Mutational analysis of an antibody Fv designed against a ParB N-terminal domain-containing protein

The target was a ParB N-terminal domain-containing protein from Bifidobacterium adolescentis.

Target sequence (residues cited without a prefix): MISLKKLAADGLIKLTDARRKYTIDGVQRLEAIYRIPLKYLYYNNQNGRISTALQKYVSGHPEVVLNPALDDENPEYNDLFESFIFKSNEQRMKATQESISDRGQEEPGVVLDDGRVIDGNRRFTALRRIQKSKGIEQYFEAAILDFDITNSVDKKNNQAA

Starting Fv (heavy chain H: and light chain L:, each numbered sequentially): VH: QVQLKESGPGLVAPSQSLSITCTVSGFPLYRYDVHWVRQPPGKGLEWLGVINIIGSPDYNSALMSRLSINRDNSKSQVFLKLNSLQTDDTAIYYCARVIQRYLYLLEYWGQGTLVTVSA VL: DIQMTQSPASLSASVGETVTITCRASENVYKAVAWYQHKQGKSPQLLVYNADNLAEGVPSRFSGSGSGTQFSLKINSLQPEDFGSYYCQHLTPDTATFGGGTKLEIK

Computed backbone of the complex, before any changes:
Amino acid sequence: MISLKKLAADGLIKLTDARRKYTIDGVQRLEAIYRIPLKYLYYNNQNGRISTALQKYVSGHPEVVLNPALDDENPEYNDLFESFIFKSNEQRMKATQESISDRGQEEPGVVLDDGRVIDGNRRFTALRRIQKSKGIEQYFEAAILDFDITNSVDKKNNQAA
Amino acid sequence: QVQLKESGPGLVAPSQSLSITCTVSGFPLYRYDVHWVRQPPGKGLEWLGVINIIGSPDYNSALMSRLSINRDNSKSQVFLKLNSLQTDDTAIYYCARVIQRYLYLLEYWGQGTLVTVSA
Amino acid sequence: DIQMTQSPASLSASVGETVTITCRASENVYKAVAWYQHKQGKSPQLLVYNADNLAEGVPSRFSGSGSGTQFSLKINSLQPEDFGSYYCQHLTPDTATFGGGTKLEIK
């Protein structure tokens, strides 16, 4: 079972100097921002519009696994989400890639301790494509939530990207 | 064994259309982008385009008005169509598959098929 | 549109010599350059990816280097099987560009 906090403690995920204030269920918390290798992350499969398009695709490809929720090593799953997210608005996605390449990540995302990307799907997608296009490892800058806030997290997920 | 094989018409007249089929085996086509590349006689390699895993293509800008690429995952096939042929479209045509999900490079190539455009 | 300018266009060398082929990108492509060998009658074969990573099964006498806009392929101690054409390439998920090629011939 993967844990991003454990990987950070083991030196495989670097803590940055940045902190970000988050409001979750009316409570403000100052969270540390980590620099996370993309290989430890996976898309949230409960993204409404993308999940519908992906389920339609999977109905014609029964070998495809939509939710291998326990492993950051699921690039087949992530490649499908990346493709659908990119094609949903190519112009916006190309602009995001250019912005990150020129100026870096201005807004950190949010991930769960198991590697699920809660906020920042477009940024995660852009970074995956940048990694493929530059041949240089890329990192997702995000706060790691280590608790289950299903209602707040679900609401924030629906507003992400 | 990962294999790709191109099948084309051999000889085609100018102004007609070219259709080439890339048939793959030894891997599940639906998981991979496939690229098309050609080599005119005595010249270098020229990239034509790509079809991604969800069936969305991108083309060489110089050819995009004449070119279409499609895939049928259930048949393990990718299709290249080039319209309004000219003699300088004579080339060996290749299809190629990317290697891995996070590495993006063309390691597996078909043997190529020669297409001659001649009156 | 990224252009890849490869030099020399042709090169004559003897078995046992060391040769270097260069490739220049028209803009910064970081390390996203691959090198291919293409022998007549064969399909292209990947040699190097991400500028300096040797593909599996490729002899250690091949090496790649560079980043940004300048890239090189070096072949130490040429063998008879190394003669043929060589291409650099920039590849992304939605575009690719090959260099013009270098024909390597026996002197």

All structures and effects on binding were computed predictions, and none was measured.

1. The first step combined H:I54L+L:D94N. In CDR-H2, H:I54 lay against the helical target residues Y57, S83, F84 and K87, while L:D94 in CDR-L3 formed a salt bridge with R129. When the pair was modeled, the complex was strongly destabilized, and the starting Fv remained the working design. The variant could not be placed reliably on the target. Leucine branches differently from isoleucine and asparagine lacks the charge of aspartate, so altered packing, a lost ion pair or both could have been responsible.

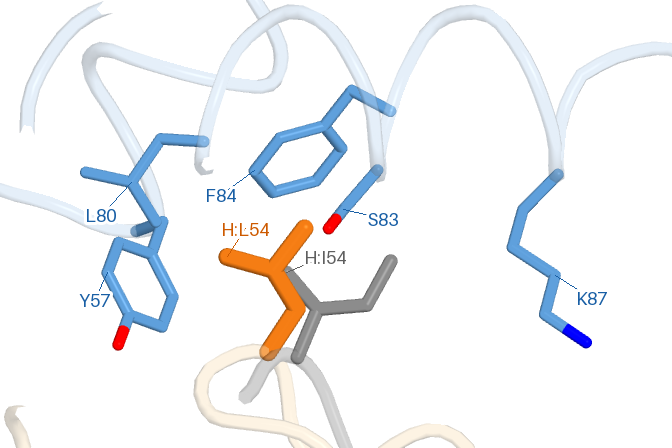
H:I54L overlaid on the earlier pose, with the old side chain in gray, the new one in orange and target residues Y57, L80, S83, F84 and K87 in blue. The close-ups each come from a single predicted structure, whose polar contacts are dashed; some don't hold up in repeat predictions, and the text doesn't count them.

2. L:N50T altered a CDR-L2 residue that rested against G135. The predicted verdict on binding was strongly unfavorable, and the mutation was dropped. No dependable binding mode emerged. Because glycine lets a partner come close to the main chain, the β-branched threonine may have fitted poorly against this target loop.

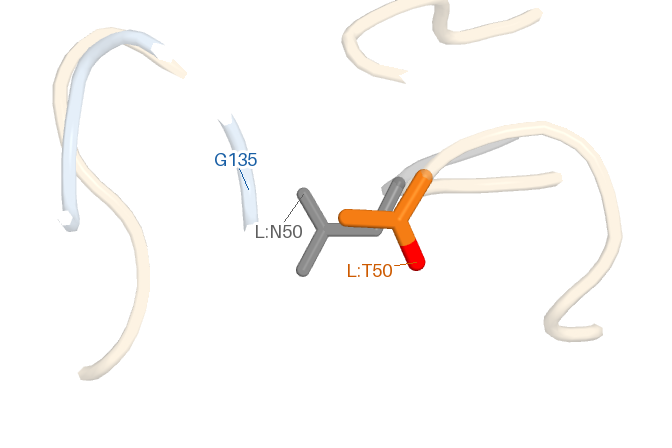
L:N50T overlaid on the earlier pose, beside target residue G135.

3. H:I54L was next made alone, at the position contacting Y57, S83, F84 and K87. It was predicted to render the Fv far less potent at binding than the working design, and was not kept. The orientation of the variant was uncertain. This mutation thus sufficed for a large loss without L:D94N. As the two side chains are hydrophobic isomers, the site probably selected for shape.

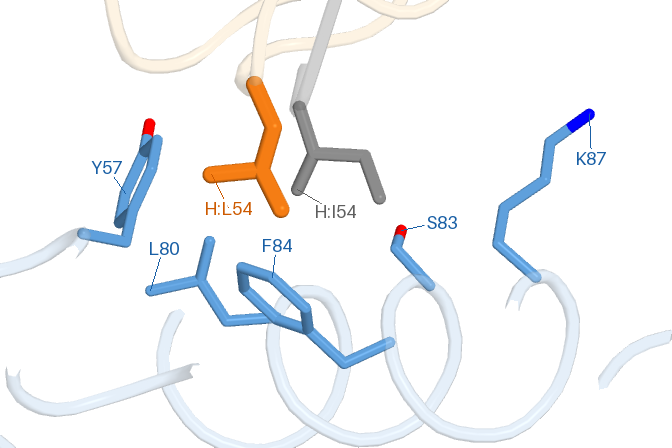
H:I54L overlaid on the earlier pose, among target residues Y57, L80, S83, F84 and K87.

4. L:A32L enlarged a CDR-L1 residue that touched K134 and shared a main-chain hydrogen bond with it. The change severely hurt predicted binding, so alanine stayed. The model gave no trustworthy arrangement of the complex. A branched, wholly nonpolar side chain may have been hard to accommodate beside the polar backbone of the target.

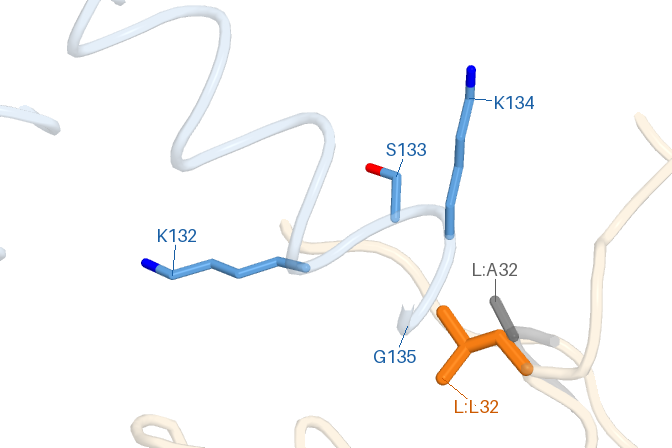
L:A32L with target residues K132, S133, K134 and G135.

5. In L:Y30F+L:T92N, the CDR-L1 tyrosine had lain against K134 and I136, and the CDR-L3 threonine against S133. Placed in the working design, the pair shifted computed binding very unfavorably and was discarded. L:F30 preserved the contacts of the tyrosine, whereas L:N92 only grazed S133. Looser packing at L:92 was a plausible cause, although an effect of the missing tyrosine hydroxyl could not be excluded.

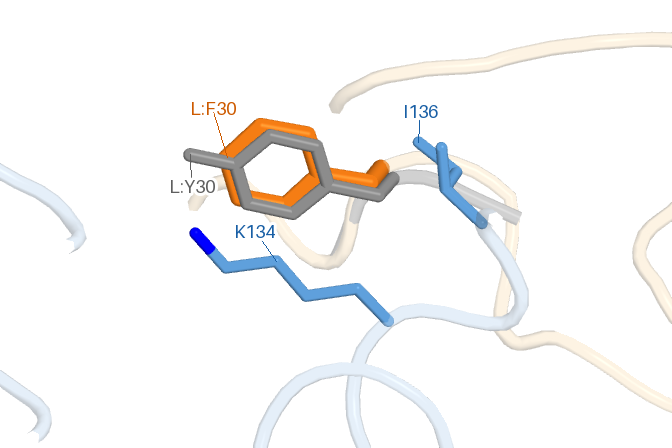
L:Y30F with target residues K134 and I136.

6. H:R101G removed a CDR-H3 side chain that leaned on P75. When it was modeled, the complex was greatly destabilized, and arginine was retained. The new contacts could not be assigned with confidence. Glycine presumably gave up both the packing and a positive charge near the acidic E76 and D79, and it may also have loosened the loop.

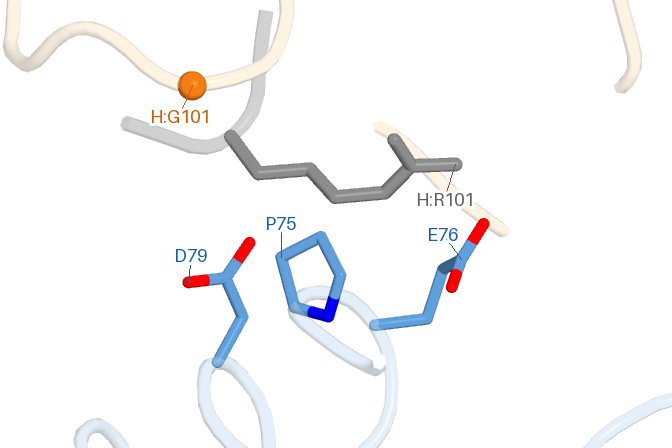
H:R101G overlaid on the earlier pose, near target residues P75, E76 and D79.

7. L:P93L replaced the CDR-L3 proline that sat against K132. Here the computed verdict was heavily unfavorable to binding, leaving the working design unchanged. No well-defined complex was obtained. Since proline restricts the backbone, it may have held the neighboring L:T92 and L:D94 toward S133 and R129 in a way that leucine could not.

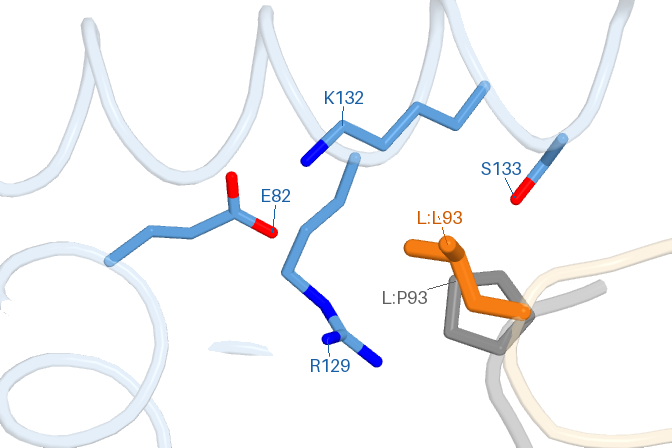
L:P93L with target residues E82, R129, K132 and S133.

8. H:I54A+L:N50G shortened both the isoleucine contacting Y57, S83, F84 and K87 and the asparagine contacting G135. According to the prediction, the pair made the Fv a much less potent binder, and neither mutation was carried forward. Its position on the target was unresolved. Lost packing at either site was a likely cause, but the two effects could not be separated.

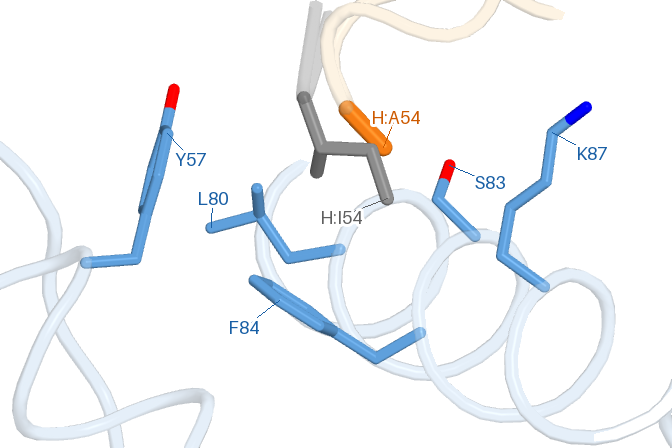
H:I54A overlaid on the earlier pose, among target residues Y57, L80, S83, F84 and K87.

9. L:A32Q changed the alanine that touched K134 and was hydrogen-bonded to its backbone. The change helped predicted binding and entered the working design. L:Q32 kept the main-chain bond, added a hydrogen bond to the backbone of K132 and lay along S133, K134 and G135. Elsewhere, H:R101 gained a salt bridge with D79. The contrast with leucine suggested that size alone was not the obstacle here: an amide can satisfy backbone groups exposed at the end of a helix, and a hydrocarbon cannot.

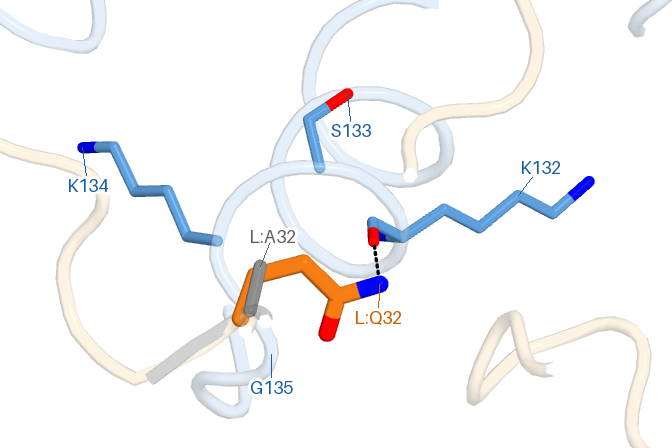
L:A32Q with target residues K132, S133, K134 and G135.

10. H:Q100Y+H:L106R altered two CDR-H3 residues, neither of which had a persistent contact with the target. Introduced into the working design, the pair shifted modeled binding favorably and was adopted. H:Y100 only brushed K132, and H:R106 made no lasting contact. However, H:Y102 now lay against G135 and I136 and hydrogen-bonded to the backbone of E137. The contacts of H:Y104 with K132 and L:Y30 with I136 were lost, as was the main-chain bond from L:K31 to K134. The benefit therefore seemed indirect, perhaps through a repositioned CDR-H3, and could not be credited to either mutation alone.

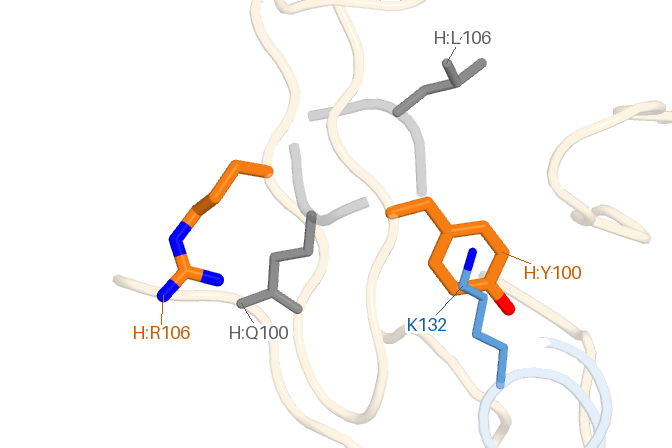
H:Q100Y+H:L106R with target residue K132, the previous Fv overlaid on the new pose.

11. H:I54L was made in this updated background, where the isoleucine still met Y57, S83, F84 and K87. On modeling, the complex was markedly destabilized, and isoleucine was kept. H:L54 reached Y57, F84 and K87 but not S83. Beside it, H:I53 exchanged D79 for S83, and H:S56 parted from K87. A new contact between H:Y30 and target residue H61 did not compensate, nor did the separation of H:D58 from the like-charged E90. The different branching of leucine appeared to disturb the seating of CDR-H2 as a whole.

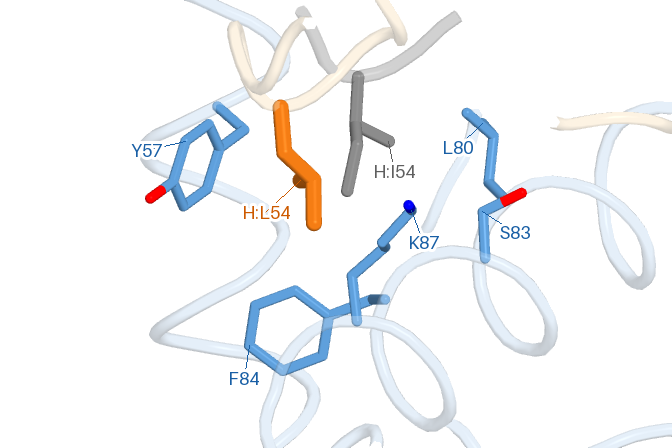
H:I54L with target residues Y57, L80, S83, F84 and K87.

12. L:Y30R replaced the CDR-L1 tyrosine, which at this stage rested on K134. The verdict on predicted binding was sharply unfavorable, and the mutation was set aside. No reliable geometry was available for inspection. An aromatic ring can cover the aliphatic stem of a lysine, whereas arginine would be expected to repel its charge.

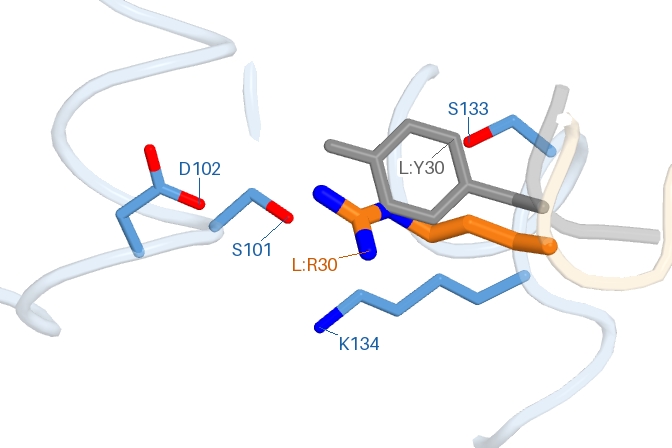
L:Y30R with target residues S101, D102, S133 and K134.

13. L:Q32A restored the original alanine in place of a glutamine that, since step 10, had contacted only S133. The reversion was predicted to make the Fv more potent at binding, and the variant became the working design. L:A32 lay against K134, L:Y30 regained I136, and the main-chain bond of L:K31 moved from S133 back to K134, while L:D94 lost a salt bridge with K87. H:Y100 now settled against K132 and hydrogen-bonded to its backbone, as L:Q32 had in step 9. Glutamine and tyrosine may thus have competed for the same part of the target, so that the small residue was preferable once H:Y100 was present.

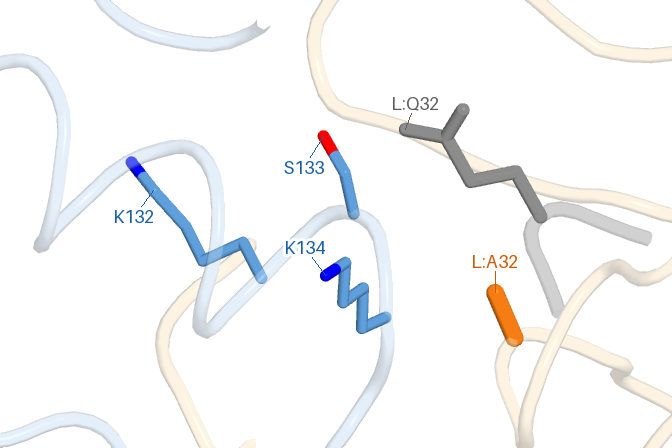
L:Q32A with target residues K132, S133 and K134.

14. H:L105P+L:K31R changed a CDR-H3 leucine without stable target contacts and the CDR-L1 lysine that touched G135 and bonded to the main chain of K134. The double change greatly hurt computed binding and was not retained. H:P105 likewise made no consistent contact, and L:R31 kept the backbone bond but lay against I136 instead. H:Y30 gained E76, whereas L:P93 lost S133 and the framework residue H:N73 lost its hydrogen bond and packing with target residue H61. These differences did not clearly explain so large an effect. Proline may have distorted CDR-H3, but neither mutation was tested alone.

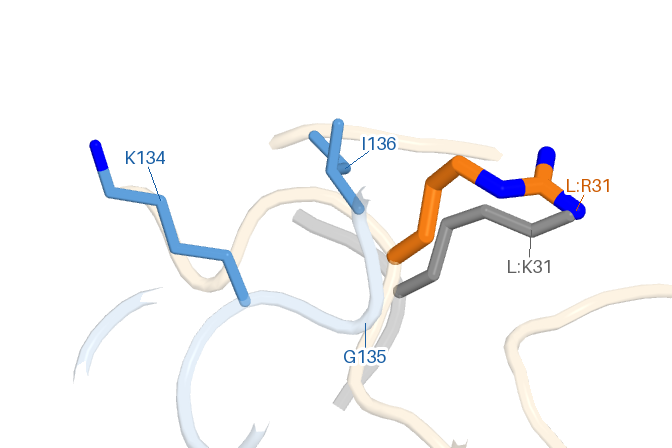
L:K31R with target residues K134, G135 and I136.

The best design overall was that of step 13. It differed from the starting Fv only by H:Q100Y+H:L106R, yet was predicted to bind far better, with a confidently modeled interface.

Final sequence: VH: QVQLKESGPGLVAPSQSLSITCTVSGFPLYRYDVHWVRQPPGKGLEWLGVINIIGSPDYNSALMSRLSINRDNSKSQVFLKLNSLQTDDTAIYYCARVIYRYLYLREYWGQGTLVTVSA VL: DIQMTQSPASLSASVGETVTITCRASENVYKAVAWYQHKQGKSPQLLVYNADNLAEGVPSRFSGSGSGTQFSLKINSLQPEDFGSYYCQHLTPDTATFGGGTKLEIK

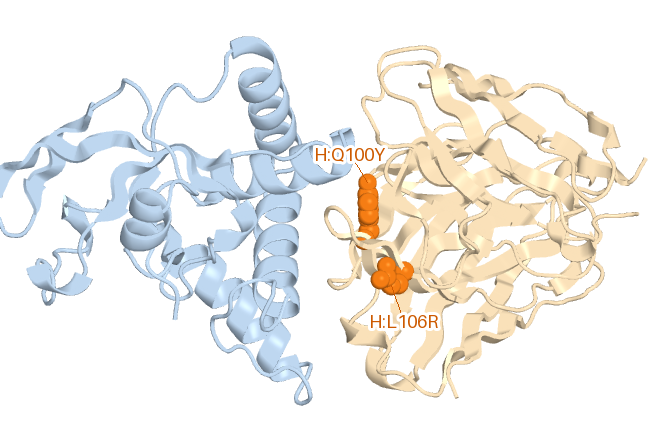
The whole final complex, with the target in pale blue, the Fv in pale orange and the side chains that differ from the start as orange spheres.

Taken together, the predictions favored a binder that engaged two regions of the target. On the helical surface comprising Y57 and P75 to K87, they favored isoleucine at H:54, flanked by the packing of H:I53 and H:S56. Complementary charges surrounded this patch, pairing H:R31 with E76, H:R101 with D79 and H:D58 with K87, although only H:R101 among these was varied.

At the helix end and loop from R129 to E137, the predictions favored aromatic packing and hydrogen bonds to the target backbone. These came from H:Y100 (introduced together with H:R106), H:Y102, L:Y30 and the main chain of L:K31, with alanine preferred at L:32 once H:Y100 was present. L:T92 and L:P93 supplied compact contacts, and L:D94 an acidic partner for R129. The predictions argued against leucine at H:54 or L:32, arginine at L:30 beside K134, threonine at L:50, glycine at H:101 and leucine in place of L:P93.